# A helical minibinder against a subtilisin-like protease protein

The target is a subtilisin-like protease fibronectin type-III domain-containing protein from malvids, possibly a single domain of it.

Target sequence: MAQRAYTNPDLNQTPATPFDMGNGFVNASSALNPGLIFESTYEDYMSFLCGINGSIPIVFNHTGQNCQLYNSTVTAADLNLPSITIARLNRSQTVGRSLTNIAGNESYRVDWTAPFGVSMNVTPAHFFIAMGEKQVLNITFNAMTNDSTASFGRIGLVGNGGHNLNIPLSVIVKLY

Starting binder, 78 residues: DDFKELIEALLKALKNAKEEYNDDEDLVKALEIMESIVKSFKVDSDEDKEKYMALLMVLVQLMMHMVIQEMAKKIRKQ

## The site

The binder's second helix lies against a helical, largely nonpolar target surface that includes Y42, M46, L49, I52 and V59. Its third helix crosses target Y45 and F48 and reaches loops around F38, S40 and L81, where backbone groups offer hydrogen bonds. All structures and binding effects here are computed, and only experiments could confirm them.

## Round 1: D26E, E32S and Q61V

Binder D26 rests on target Y42 and E32 on target H62, while Q61 hydrogen-bonds to target S83 and T85. Predicted binding is essentially unchanged, so the starting design remains the current lead.

E26 and S32 keep the same partners, and V61 meets target P18 and L81 in a shifted pose. Nonpolar packing may offset the lost hydrogen bonds.

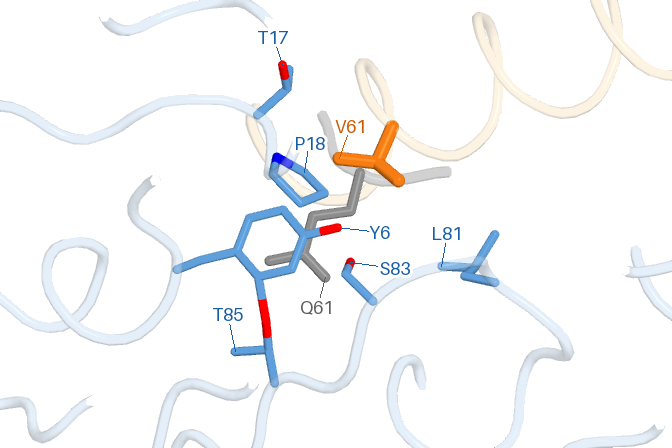
Q61V near target P18, L81, S83 and T85, with the old side chain gray, the new one orange and target residues blue. Here and below, any dashes link polar atoms that lie close in one sampled model; the description keeps to bonds found in a majority of the models.

## Round 2: L6F, D26L and K29M

Binder L6 has no stable partner, D26 touches target Y42, and K29 touches target T63. The variant is predicted to bind much more weakly.

F6 reaches target L11, L26 adds target Y45, and M29 spreads onto target M46, V59 and H62. Binder I33 loses those same residues, suggesting that methionine displaces a well-seated neighbour.

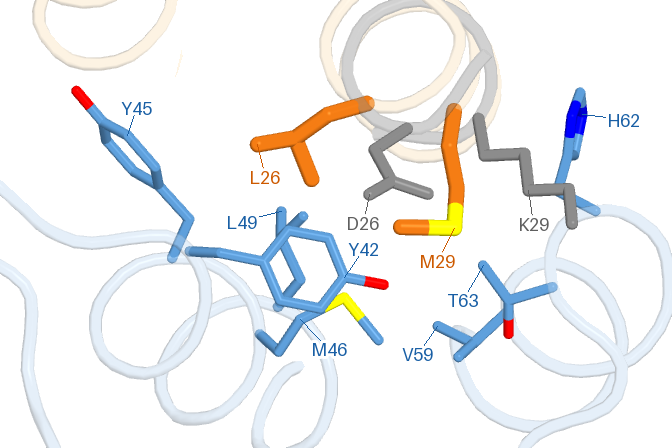
K29M and D26L near target Y42, M46, V59 and H62, with the old binder overlaid on the new pose.

## Round 3: M34E and M64Y

Binder M34 lies against target L49, while M64 makes no lasting contact. The modelled interface deteriorates.

Y64 finds target F25, but E34 only grazes L49, and binder H65 loses its bond to the target F38 backbone. A carboxylate probably suits this leucine surface poorly.

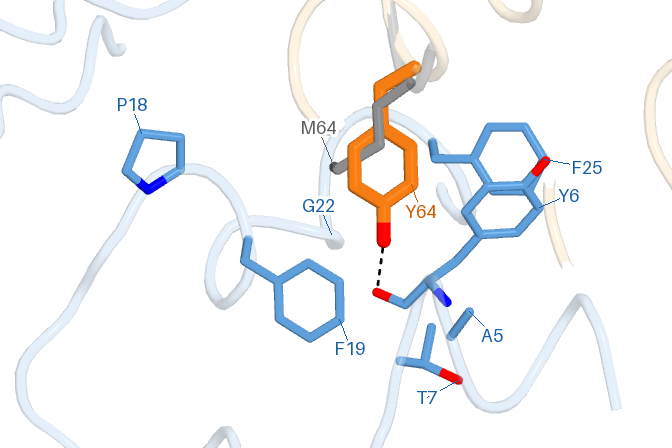
M64Y near target Y6, F19 and F25.

## Round 4: L10A, E32D and L55F

Binder L10 has no regular contact, E32 meets target H62, and L55 meets target I52. Together these mutations are expected to hurt badly.

A10 touches target F19, but D32 nearly leaves H62 and F55 loses I52. The ring may fit poorly where leucine sat, though its effect is not isolated.

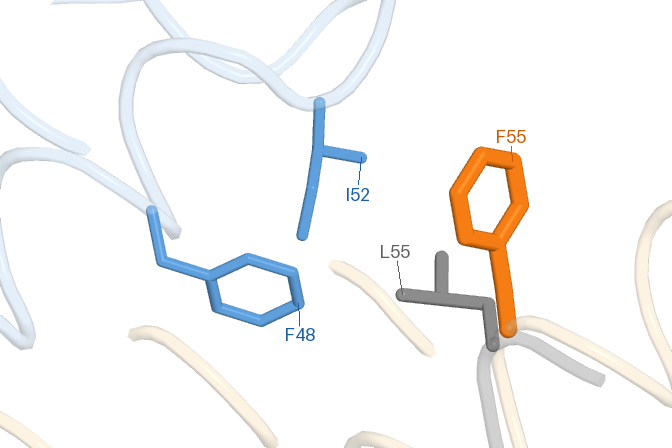
L55F beside target F48 and I52.

## Round 5: V58I and V60G

Binder V58 sits on target F48 and A76, whereas V60 has no consistent partner. By the model, binding is about as likely as before, and the lead stays.

I58 adds target T85, and G60 remains unengaged. Preserved packing may explain the tolerance.

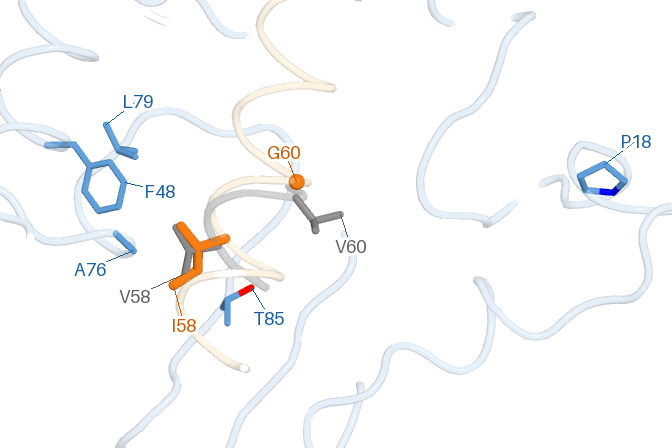
V58I and V60G with target P18, F48, A76 and T85.

## Round 6: I68P and R76S

Binder I68 contacts target Q3, and R76 brushes target I37 and I102. The pair is predicted to destabilize the complex.

Neither replacement holds a contact. Proline lacks the amide hydrogen that a helix uses, so it may distort the third helix.

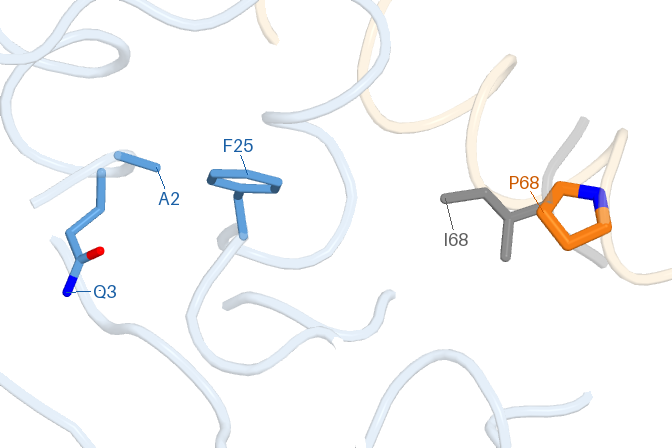
I68P near target A2, Q3 and F25.

## Round 7: A30L and H65N

Binder A30 scarcely reaches target Y42, Y45 and L49. Binder H65 lies against target F38, L81 and P82, hydrogen-bonding to S40 and the F38 backbone. This variant is predicted to bind more tightly and becomes the current lead.

L30 settles against target Y42, Y45 and M46. N65 keeps the F38 bond and trades S40 for bonds to target Y45 and the N80 backbone. Better filling and a better polar fit could both contribute.

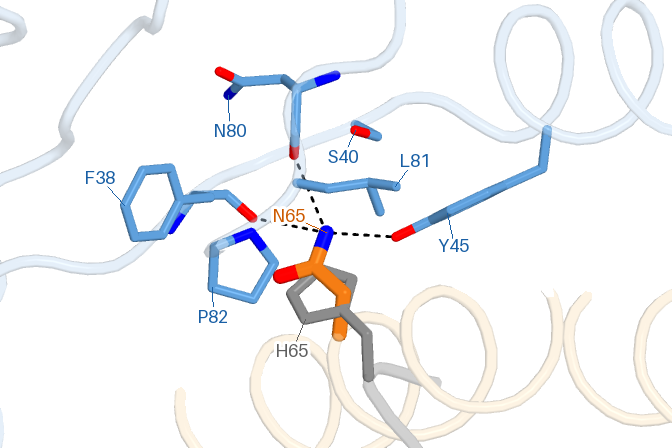
H65N among target F38, S40, Y45 and N80.

## Round 8: I33F, L55F and V67L

Binder I33 nestles among target M46, L49, V59 and H62. Binder L55 touches target I52, and V67 has no steady partner. The modelled interface deteriorates sharply.

F55 keeps I52 and L67 stays unengaged. F33 reaches target C50 and S55 but leaves H62, while binder K29, E32 and S36 lose contacts. The ring may push the second helix out of place.

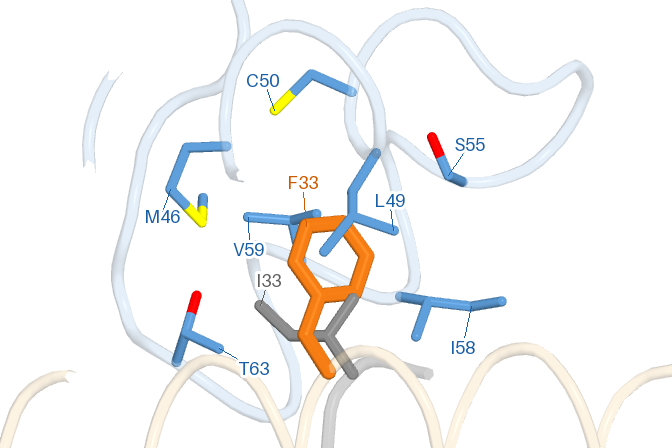
I33F among target M46, L49, C50 and V59.

## Round 9: I33W and L62I

Binder I33 occupies the patch around target L49 and V59, while L62 covers target Y45, F48, L79 and L81. Much weaker binding is predicted.

I62 keeps those partners. W33 reaches target C50 and C67, and binder K29, E32 and S36 lose contacts again, which points to excess bulk at position 33.

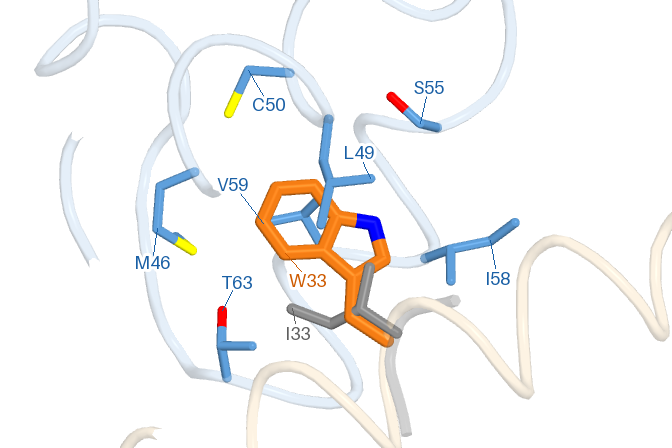
I33W among target M46, L49, C50 and V59.

## Round 10: D2T and L62N

Binder D2 makes no stable contact, and L62 rests on target Y45, F48, L79 and L81. The mutations are predicted to destabilize the complex severely.

T2 remains unengaged, and N62 retains all but L79. Burying a polar amide among nonpolar groups is the likelier cost.

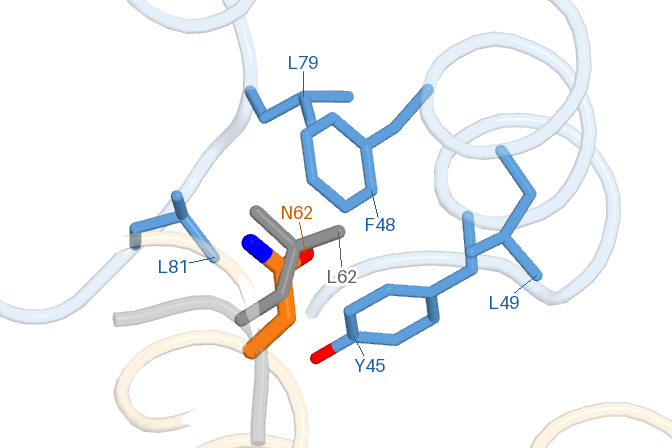
L62N against target Y45, F48, L79 and L81.

## Round 11: L59Y, V60F and Q69H

Binder L59 skims target F48, L49 and I52, and V60 has no regular partner. Binder Q69 touches target E39 and hydrogen-bonds to Y45 and the S40 backbone. By the model, this variant is far less likely to bind.

F60 finds target F19, but Y59 and H69 hold no contacts, and binder V58 and L62 lose some packing. Losing glutamine's bonds and adding bulk may both unseat the helix.

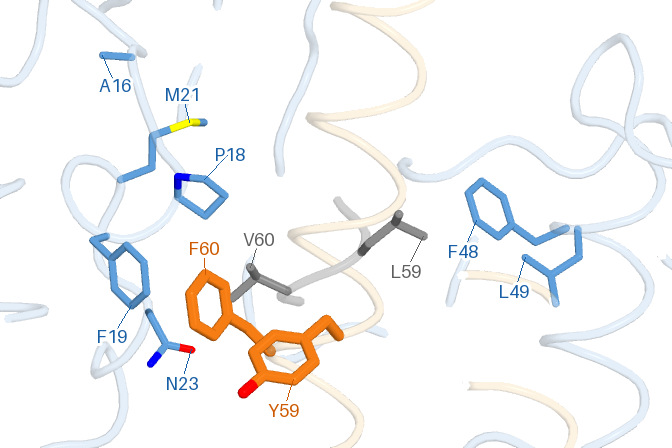
V60F and L59Y near target P18, F19, F48 and L49.

## Round 12: I33Y, I37V and M66F

Binder I33 sits by target L49 and V59, binder I37 meets target I52, S55 and I58, and binder M66 touches target Y45. The combination is expected to hurt greatly.

No reliable pose emerges, so contacts cannot explain the result, although it agrees with the other aromatic replacements at position 33.

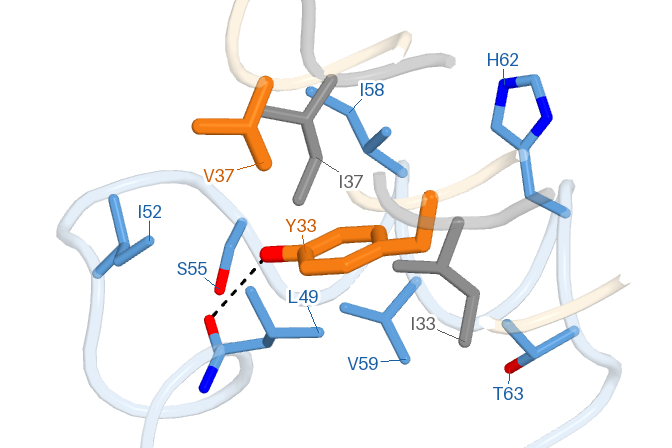
I33Y and I37V with target L49, I52, I58 and V59.

## Round 13: L55Y and M66N

Binder L55 leans on target I52, and M66 on target Y45. Predicted binding weakens greatly.

Both replacements keep their partners, but the pose moves and the second helix loses contacts with target I58, V59 and H62. Either added bulk at 55 or added polarity at 66 could be responsible.

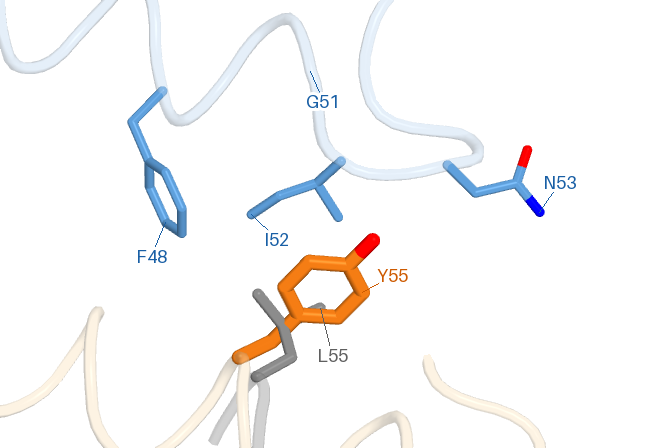
L55Y near target F48, G51, I52 and N53.

## Round 14: Q61V, L62V and A72V

Binder Q61 hydrogen-bonds to target S83, L62 covers target Y45, F48, L79 and L81, and A72 just reaches target I37 and I102. The modelled interface improves, making this the current lead.

V61 lies against target L81, P82 and S83, V62 gives up only L79, and V72 engages target I37 and I102. Broader nonpolar packing on the loops probably helps. No single valine can take the credit, and Q61V also appeared in the neutral first round.

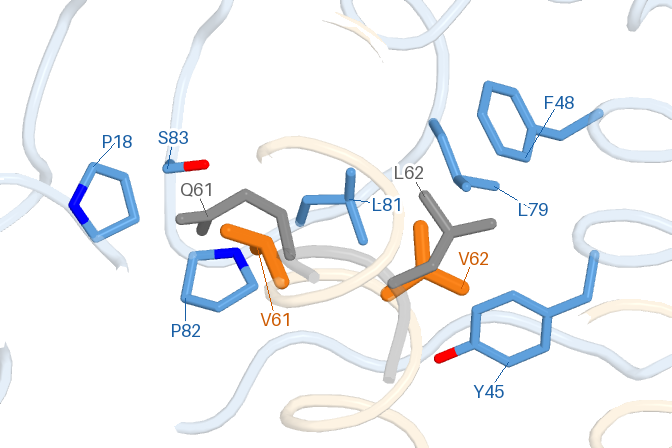
L62V and Q61V against target Y45, F48, L81, P82 and S83.

## Round 15: D26K and V60A

Binder D26 touches target Y42, while V60 still lacks a steady partner. The pair is expected neither to help nor to hurt, and the lead is unchanged.

K26 keeps Y42, suggesting that charge matters little there. A60 meets target P18 and F19 without evident benefit.

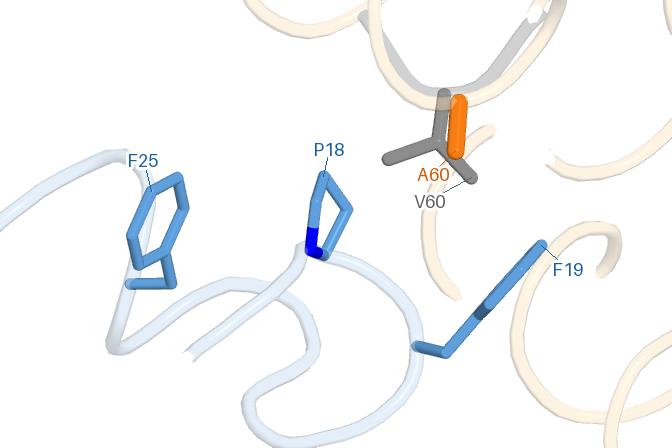
V60A near target P18, F19 and F25.

## Round 16: L6Q, L30K and E32R

Binder L6 now touches target F19, L30 covers target Y42, Y45 and M46, and E32 meets target H62. The variant is predicted to bind more weakly.

R32 keeps H62, but Q6 loses F19, K30 loses M46, and binder M34 leaves target L49. Polar replacements for the leucines probably weaken hydrophobic packing.

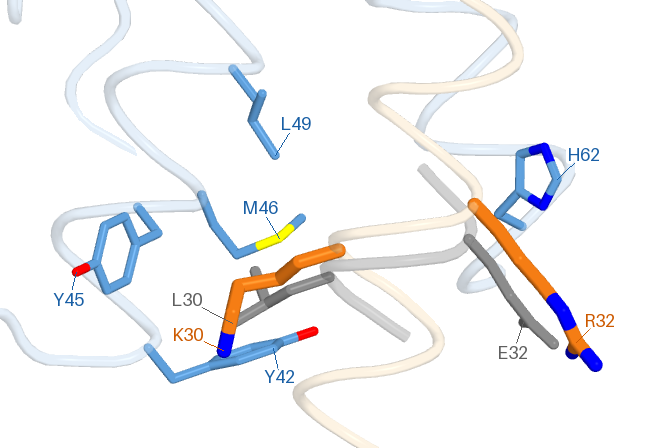
L30K and E32R near target Y42, Y45, M46 and H62.

## The resulting design

The best design comes from round 14 and carries A30L, Q61V, L62V, H65N and A72V. It is predicted to bind far more tightly than the start, with a confidently modelled interface.

Final sequence: DDFKELIEALLKALKNAKEEYNDDEDLVKLLEIMESIVKSFKVDSDEDKEKYMALLMVLVVVMMNMVIQEMVKKIRKQ

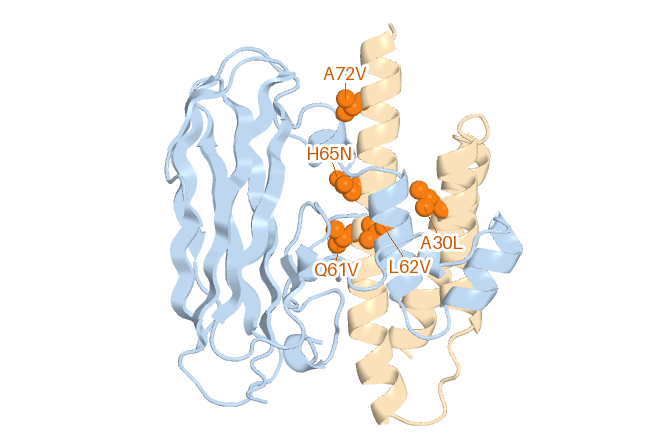
The final complex, with the target pale blue, the binder pale orange and the mutated side chains as orange spheres.

## What this target wants

On the binder's second helix, the predictions favor nonaromatic hydrophobic side chains, namely L30, I33, M34 and I37, against the target surface from Y42 to V59. On the third they favor L55, V58 and M66, with compact valines at 61, 62 and 72. Binder N65 and Q69 supply hydrogen bonds to target Y45 and the loop backbones.

Because every mutation came with others, the cautions are inferences. The predictions disfavor aromatic rings at binder positions 33 and 55, polar or charged groups at 30, 34, 62 and 66, proline at 68, and loss of the Q69 hydrogen bonds. They favor filling gaps while leaving neighbouring side chains well seated.